How a nanobody fits one face of actin-depolymerizing factor 1

The surface this binder covers is a mixed one, built from helices, strands and loops of the target, actin-depolymerizing factor 1 from the grass family (Poaceae). It sets acidic side chains beside a few basic ones, with small oily patches between them. Proteins of this family bind actin and help its filaments turn over. The binder is a nanobody, a single antibody domain that usually grips through three loops, CDR1, CDR2 and CDR3.

Every structure here is a computed model, and the verdicts on binding come from scoring the modelled interfaces, not from measurement.

Target sequence: MSNSASGMAVCDECKLKFLELKAKRSFRFIVFKINEKVQQVVVDRLGQPGESYDDFTACLPADECRYAVFDFDFVTDENCQKSKIFFISWAPDTSRVRSKMLYASSKDRFKRELDGIQVELQATDPSEMSMDIVKSRAL

Starting binder sequence: EVQLVESGGGLVQAGESLRLSCAASGSISEYQNLGWYRQPPGKQREGVAAITSEGTTYYAESVKGRFAISKANAKNTVYLQMNSLRPEDTAVYYCKVSRNFISYWGQGTQVTVSS

Predicted complex (target, then binder):
Amino acid sequence: MSNSASGMAVCDECKLKFLELKAKRSFRFIVFKINEKVQQVVVDRLGQPGESYDDFTACLPADECRYAVFDFDFVTDENCQKSKIFFISWAPDTSRVRSKMLYASSKDRFKRELDGIQVELQATDPSEMSMDIVKSRAL
Amino acid sequence: EVQLVESGGGLVQAGESLRLSCAASGSISEYQNLGWYRQPPGKQREGVAAITSEGTTYYAESVKGRFAISKANAKNTVYLQMNSLRPEDTAVYYCKVSRNFISYWGQGTQVTVSS
Repeated sequence: MSNSASGMAVCDECKLKFLELKAKRSFRFIVFKINEKVQQVVVDRLGQPGESYDDFTACLPADECRYAVFDFDFVTDENCQKSKIFFISWAPDTSRVRSKMLYASSKDRFKRELDGIQVELQATDPSEMSMDIVKSRAL
Repeated sequence: EVQLVESGGGLVQAGESLRLSCAASGSISEYQNLGWYRQPPGKQREGVAAITSEGTTYYAESVKGRFAISKANAKNTVYLQMNSLRPEDTAVYYCKVSRNFISYWGQGTQVTVSS
């Protein structure tokens, strides 16, 4: 492989759980984190199908970075039921600068492992990922 | 790096209006999120209103219908129109812009609403 300075490697579980979300809708969301001890992106939390967007945002740490995917269900202006898979980068202002840099530099490699992401959001606080913003990006 | 300067704060009576401005030292069209936050006395800073680069707005429930956020890209300025002010709106108001995991904050402007 090219060089060891690439972004973090991706644990196989991340890809497998994402495929379950995409193909079977087994999870409403998945939260991922970088485990620096093993230099990999790993699964942090699986969101059950009945959990809400509020449940998702509540599980994001106030002072630590995360990646996430969220299977967002919505109704269009024409009353059509639709869904889109969002990729969310959570980098709160109170998180460590080194962590923000690590997540920023690893993001593109991680996203390439998750085929089928339709919308990307980056948020440094909860108001930047409010439901109104999510809905606007879905439409 | 961008610098943000808020203005328009002051002392007003309940029921009155204020318009806050946030002047940026550089282009604001490059930021994904622009917003207003406030820190009431003795409390944590909380989000008040946000606007995306595409113009979509968000408001905290406590200010919906009373506050309006807007931006003028040509003037590199973000605005917060605050109507029907209440004593609980008393706070230092801050402007914030963000993109690419990085955010920039203004120094804040005091808003005091007396009953």

Residues are numbered sequentially along each chain, not by an antibody scheme. On the target, the acidic residues of the site include Asp93, Asp125, Glu128 and Asp132, the basic ones Lys100 and Arg137, and the oily ones Ala91, Val97, Met101 and Ile133. The starting binder is the first reference, and the model does not place it on the target with confidence. Each step changes the current reference, which is replaced only when a variant is predicted to bind better.

The first step takes two basic residues of CDR3 and makes Lys96Thr + Arg99Val. What happens when both positive charges go?

Result: the variant is predicted to bind worse, and the reference stays. Neither version has a trusted pose, so no contacts can be compared. Losing positive charge near an acidic surface may contribute, but that is only an inference.

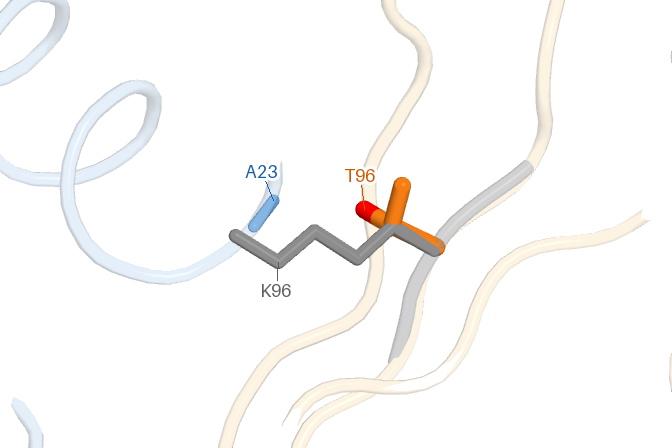
Lys96Thr in close-up, with the old side chain gray, the new one orange and target residue Ala23 blue; the old binder is laid onto the new pose. Dashes in these pictures mark polar contacts in a single prediction; the text counts only contacts that most of the models share.

The next step joins a CDR1 mutation to a CDR2 mutation, Asn33Leu + Thr56Ala. Do less polar side chains help at these two places?

Result: this pair is disfavored by the calculation, so the reference is kept. Without a reliable pose before or after, the contacts cannot say which mutation matters or why.

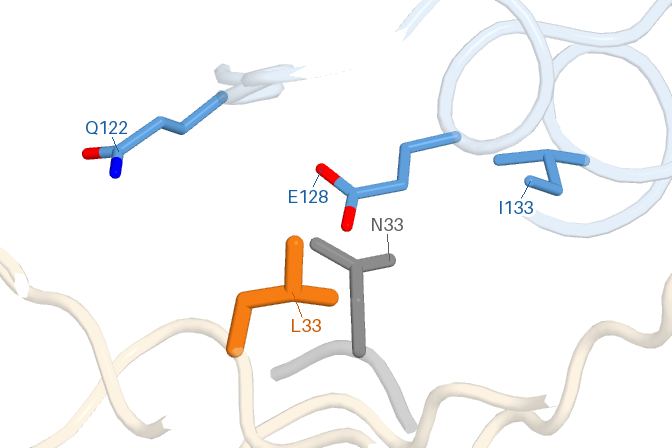
Asn33Leu in close-up, with target residues Gln122, Glu128 and Ile133.

Two serines of CDR3 change in this step, Ser98Thr + Ser103Arg. One mutation adds a methyl group, the other a long, positively charged side chain. Does the loop gain from them?

Result: a poorer predicted binder, and the reference is unchanged. The pose is again too uncertain to supply an explanation.

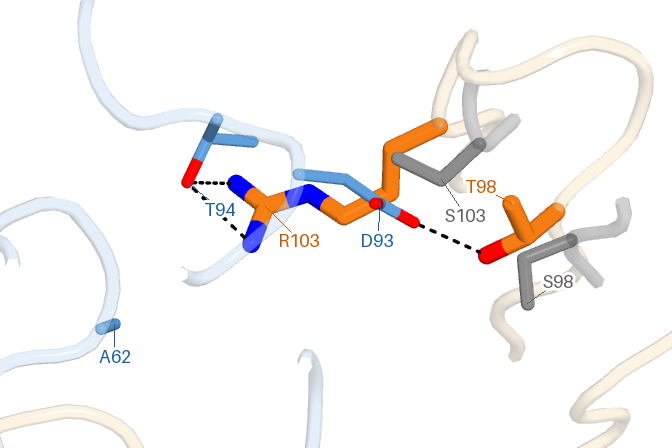
Ser103Arg and Ser98Thr in close-up, with target residues Ala62, Asp93 and Thr94; the old binder is laid onto the new pose.

Now Tyr58Trp in CDR2 is combined with Phe101Leu in CDR3. One aromatic side chain grows, and another gives way to a smaller, branched one. How does the pair fare?

Result: the variant is predicted to bind far better and becomes the reference. A confident pose now appears. Trp58 rests on target residues Ser127 and Ser130, while Leu101 sits among Ser89, Ala91, Tyr103, Ala104 and Gln122. Leucine's compact, oily side chain plausibly suits that mostly small-residue pocket, but the two mutations came together and the credit cannot be divided.

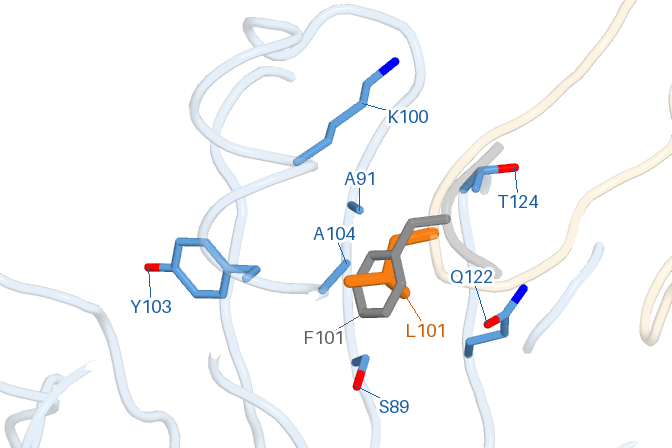
Phe101Leu in close-up, with target residues Ser89, Ala91, Lys100, Tyr103, Ala104, Gln122 and Thr124.

Thr56Ala returns, this time alone and on the new reference. In CDR2, what does trimming this threonine do?

Result: far better again by the calculation, and Ala56 is carried forward. Thr56 touched the target's Ile133 and Ser136 and hydrogen-bonded to Ser136. Ala56 keeps only the Ile133 contact, yet the binder's Glu54 now lies against the target's Arg137 and forms a salt bridge with it. That pairing of opposite charges may outweigh the lost hydrogen bond.

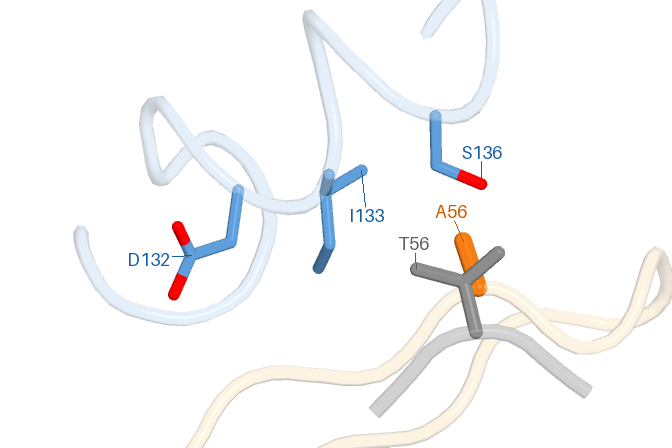
Thr56Ala in close-up, with target residues Asp132, Ile133 and Ser136.

Suppose a hydroxyl is put back at the same position with the smaller serine, Ala56Ser. Is the hydrogen bond worth recovering?

Result: predicted binding is essentially unchanged, so the reference keeps Ala56. Ser56 still touches Ile133 and does regain a hydrogen bond to the target's Ser136. That bond seems to add little here, in keeping with the previous step.

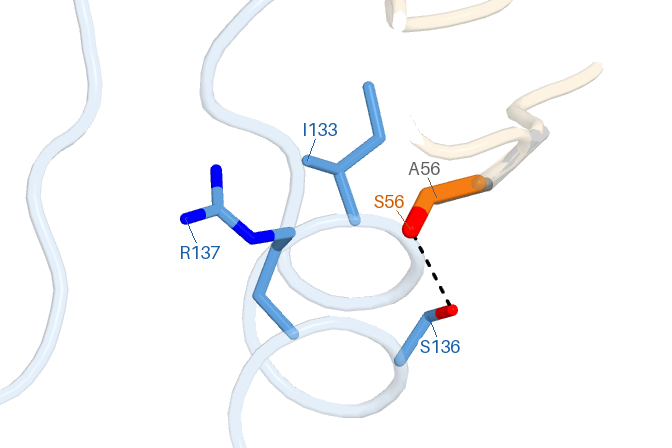
Ala56Ser in close-up, with target residues Ile133, Ser136 and Arg137.

Two conservative mutations in CDR3 come next, Lys96Arg + Leu101Ile. One keeps the positive charge and the other keeps an oily side chain of the same size. Are near-equivalents good enough?

Result: the pair is a far poorer predicted binder, and the reference stands. In the reference, Lys96 forms salt bridges with the target's Asp93, Asp125 and Glu128 and a hydrogen bond to Thr124, while Leu101 fills its pocket. The variant has no trusted pose. Since charge and oiliness are both retained, shape may matter at one or both positions, though the pair does not show which.

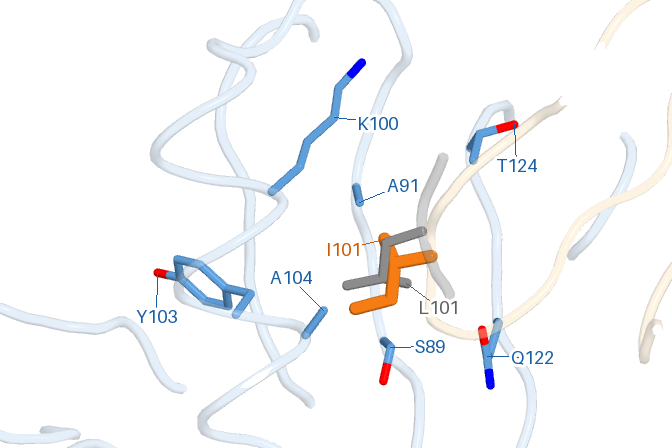
Leu101Ile in close-up, with target residues Ser89, Ala91, Lys100, Tyr103, Ala104, Gln122 and Thr124.

The following step pairs Thr57Ile in CDR2 with Ile102Phe in CDR3. Both new side chains are larger and oily. What do they bring?

Result: this variant is favored by the calculation and becomes the reference. Residue 57 makes only slight contact with the target's Asp132 and Ile133, before and after. Ile102 touched Lys100 alone, whereas Phe102 also reaches Val97 and Met101, and Ala56 gains contact with Arg137. Phenylalanine's broader oily surface is a likely contributor, but neither mutation was tested alone.

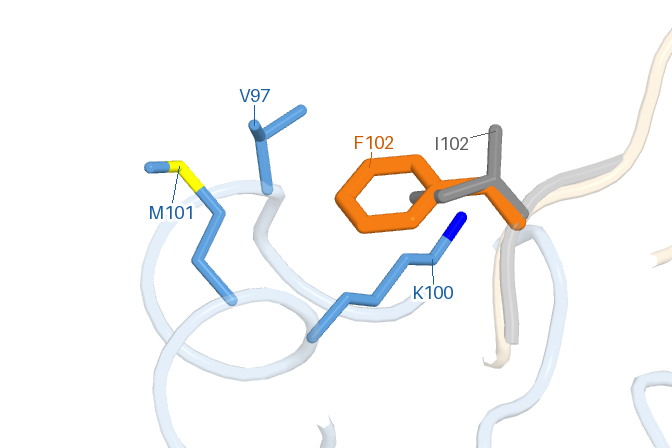
Ile102Phe in close-up, with target residues Val97, Lys100 and Met101.

Consider Asn33Gln + Lys96Ile. The CDR1 side chain keeps its amide but grows longer, and the CDR3 side chain loses its charge. Does the interface tolerate this?

Result: predicted binding becomes far worse, and the reference is retained. Asn33 had hydrogen-bonded to the backbone of the target's Gln122 and rested on Glu128. Lys96 had salt bridges with Asp93 and Asp125 plus a hydrogen bond to Thr124. No confident pose remains. Isoleucine cannot replace a positive charge, which may be part of the cause.

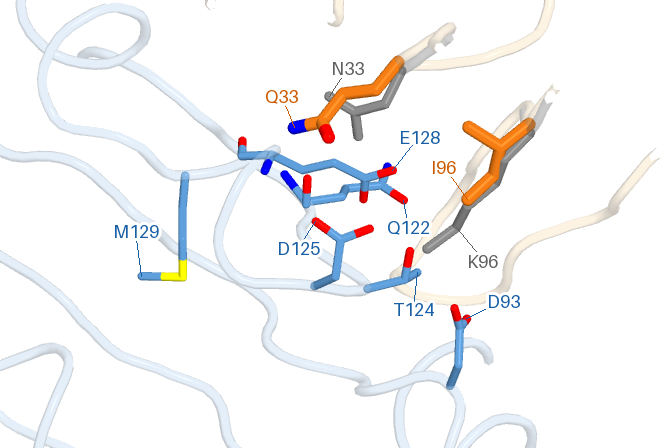
Asn33Gln and Lys96Ile in close-up, with target residues Asp93, Gln122, Thr124, Asp125, Glu128 and Met129; the variant is laid onto the earlier design's pose.

Ala50Arg is a single mutation at the start of CDR2, close to acidic Glu128 of the target. Would a positive charge there help?

Result: the variant is predicted to bind worse, and Ala50 remains in the reference. Ala50 only grazes Ser127 and Ile133. Arg50 rests on Ser127 and Glu128 and even forms a salt bridge with Glu128. The listed contacts therefore do not explain the loss; an added salt bridge is no guarantee of a better prediction.

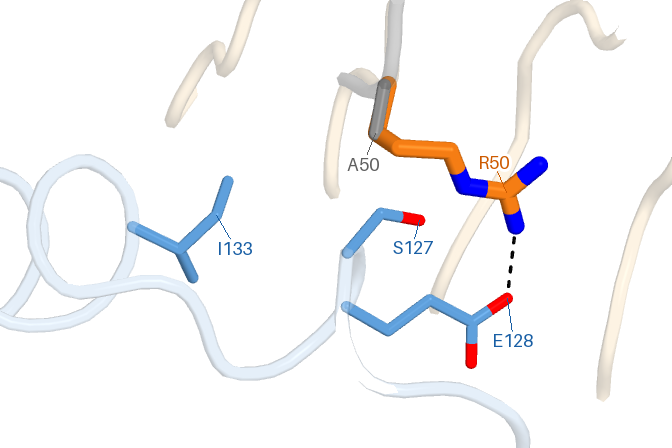
Ala50Arg in close-up, with target residues Ser127, Glu128 and Ile133.

In this step Glu54Tyr in CDR2 joins Leu101Met in CDR3. Can an aromatic ring replace the acid, and a flexible chain the leucine?

Result: a far poorer predicted binder, so nothing is carried forward. Tyr54 still touches the target's Arg137 but has no salt bridge. Met101 keeps its backbone hydrogen bond to Gln122 and gains Lys107, but no longer packs against Ser89 or Gln122. Ala56 also loses Arg137. The missing negative charge beside Arg137 is one plausible reason, not an isolated one.

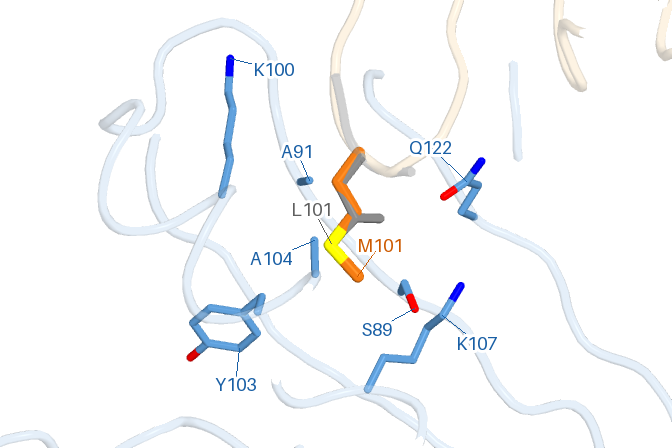
Leu101Met in close-up, with target residues Ser89, Ala91, Lys100, Tyr103, Ala104, Lys107 and Gln122.

Lys96Leu + Leu101Phe removes the CDR3 charge and restores the starting binder's phenylalanine at 101. What becomes of the loop?

Result: the calculation strongly disfavors the pair, and the reference is unchanged. The contacts of Lys96 with Asp93, Thr124 and Asp125, and those of Leu101 in its pocket, can no longer be assigned, because confidence in the pose is lost. Leucine cannot pair with the acids, though Phe101 may also be at fault.

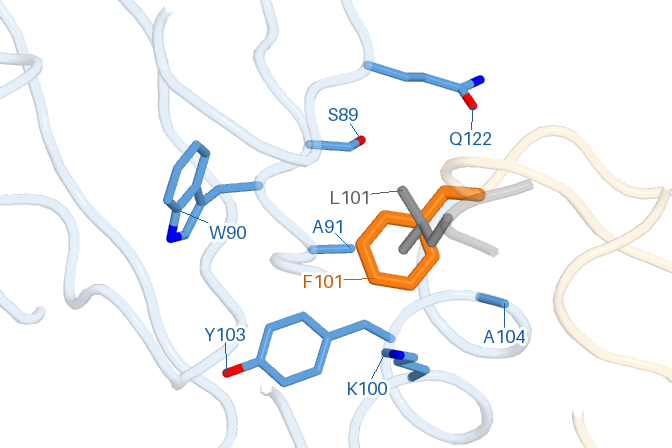
Leu101Phe in close-up, with target residues Ser89, Trp90, Ala91, Lys100, Tyr103, Ala104 and Gln122.

Leu101Thr + Ser103Gly makes one CDR3 residue more polar and strips the side chain from another. Is the loop's hold preserved?

Result: predicted binding is far worse, and the reference stays. Thr101 still touches Ala91, Tyr103 and Ala104, adds Lys100 and hydrogen-bonds to that residue's backbone, but loses Ser89 and both kinds of contact with Gln122. Gly103 cannot make the hydrogen bond Ser103 had with the target's Asp93. Ala56 also loses Arg137. Threonine's smaller oily surface may matter, alongside the lost serine.

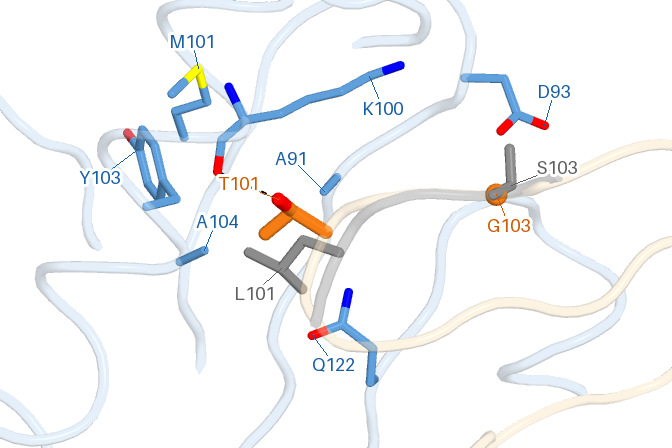
Leu101Thr and Ser103Gly in close-up, with target residues Ala91, Asp93, Lys100, Met101, Tyr103, Ala104 and Gln122.

Two charged residues become neutral and polar in Glu54Gln + Lys96Ser. Can polarity stand in for charge?

Result: the variant is predicted to bind far worse, leaving the reference in place. Glu54 had been paired with the target's Arg137, and Lys96 with Asp93 and Asp125. Neither replacement can form a salt bridge, and the confident pose disappears. Loss of charge is a reasonable inference, but the two sites are not separated.

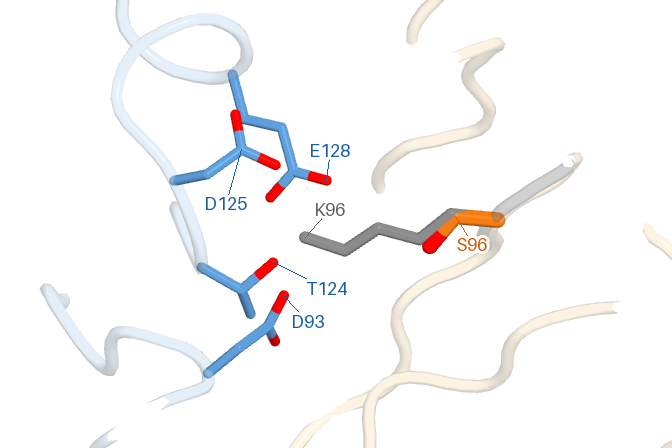
Lys96Ser in close-up, with target residues Asp93, Thr124, Asp125 and Glu128; the variant is laid onto the earlier design's pose.

Phe102Tyr, tested alone, adds one hydroxyl to the CDR3 ring. Does the surface accept it?

Result: a poorer predicted binder, so Phe102 is kept. Tyr102 stays against the target's Lys100 but loses Val97 and Met101, and Ala56 loses Arg137. The polar hydroxyl may be less at home beside those oily residues.

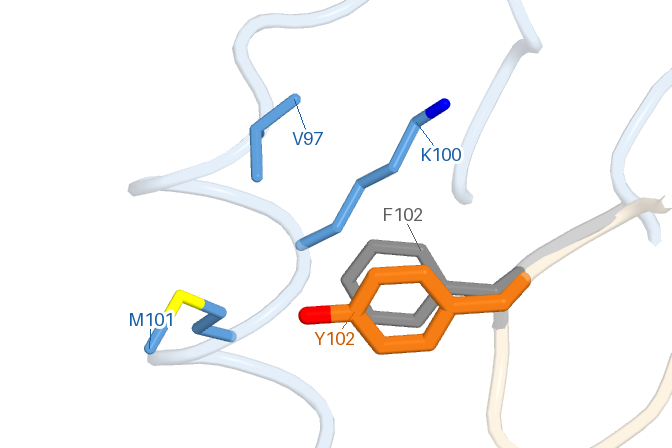
Phe102Tyr in close-up, with target residues Val97, Lys100 and Met101.

Ala50Glu + Phe102Trp places an acid in CDR2 and a larger aromatic in CDR3. How does the binder sit now?

Result: far worse by the calculation, and the reference is retained. The whole pose shifts. Trp102 holds Lys100 and Met101 but not Val97, and Glu50 finds no lasting contact. Asn33 loses Gln122 and Glu128. Tyr37 exchanges its hydrogen bond to Asp125 for contact with Ser127 and Glu128, and Arg45 gains a salt bridge with Asp125. A negative charge near Glu128 may be unwelcome, but the shift blurs the cause.

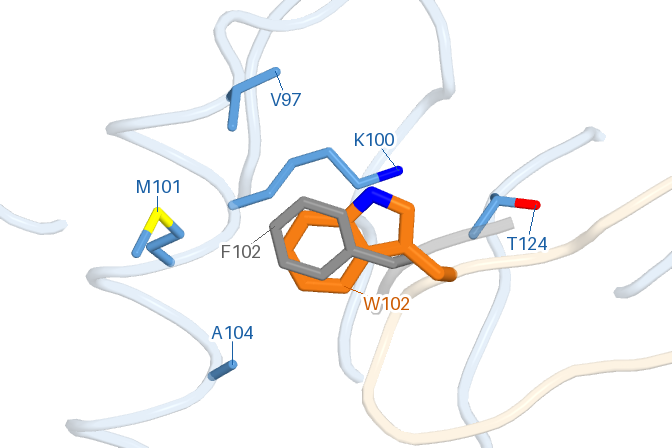
Phe102Trp in close-up, with target residues Val97, Lys100, Met101, Ala104 and Thr124.

Ile57Gly + Trp58Leu cuts back two neighboring side chains in CDR2. How much does their bulk matter?

Result: the variant is predicted to bind far worse and is not carried forward. Trp58 had covered Ser127, Ser130, Asp132 and Ile133; Leu58 reaches only the last two. Gly57 loses its predecessor's slight contact, Thr52 loses Ile133, and Glu54 loses Arg137. Leucine's smaller surface is a likely factor, though Gly57 may share the blame.

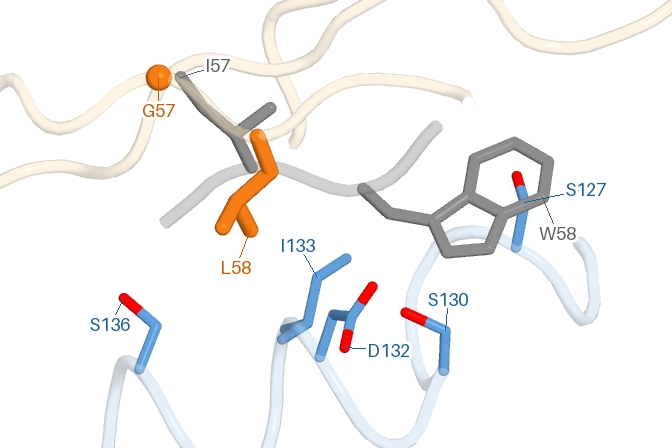
Trp58Leu and Ile57Gly in close-up, with target residues Ser127, Ser130, Asp132, Ile133 and Ser136.

The best design is therefore the reference set by Thr57Ile + Ile102Phe. It differs from the starting binder by Tyr58Trp, Phe101Leu, Thr56Ala, Thr57Ile and Ile102Phe, and is predicted to bind far better than that start.

Final binder sequence: EVQLVESGGGLVQAGESLRLSCAASGSISEYQNLGWYRQPPGKQREGVAAITSEGAIWYAESVKGRFAISKANAKNTVYLQMNSLRPEDTAVYYCKVSRNLFSYWGQGTQVTVSS

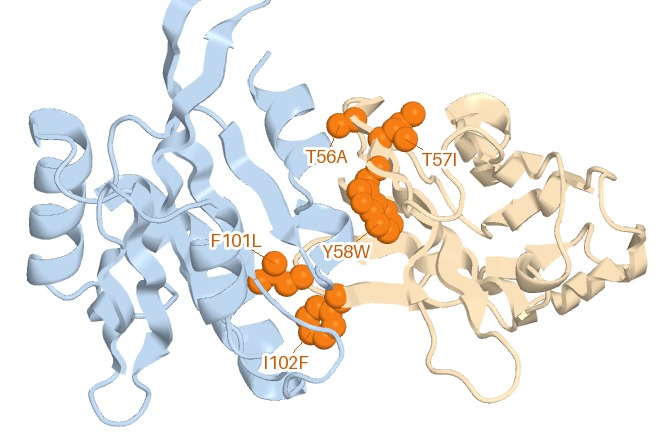
The whole final complex, with the target pale blue, the binder pale orange and the side chains that differ from the start shown as orange spheres.

What does this target want from a binder? In CDR3, the predictions favor lysine at 96, facing Asp93 and Asp125, and leucine at 101, among Ser89, Ala91, Tyr103, Ala104 and Gln122. Every replacement tried at either position in a confidently posed reference does far worse, but always with a partner mutation. Position 102 favors phenylalanine against Val97, Lys100 and Met101; tyrosine alone is worse. Serine at 103 can hydrogen-bond to Asp93.

In CDR2, the predictions favor a small residue at 56, with alanine and serine about equal, and an acid at 54 to meet Arg137. A broad aromatic at 58 covers Ser127 through Ile133. Asparagine at 33 in CDR1 reaches Gln122 and Glu128. The evidence at 54, 58, 33 and 103 comes only from paired mutations, and the role of 57 remains open.

What the predictions advise against is removing charge at 96 or 54, assuming that similar side chains are interchangeable at 101, and adding a charged side chain at 50. Arg50 gives the broadest lesson: a new contact, even a salt bridge, need not make a better predicted binder.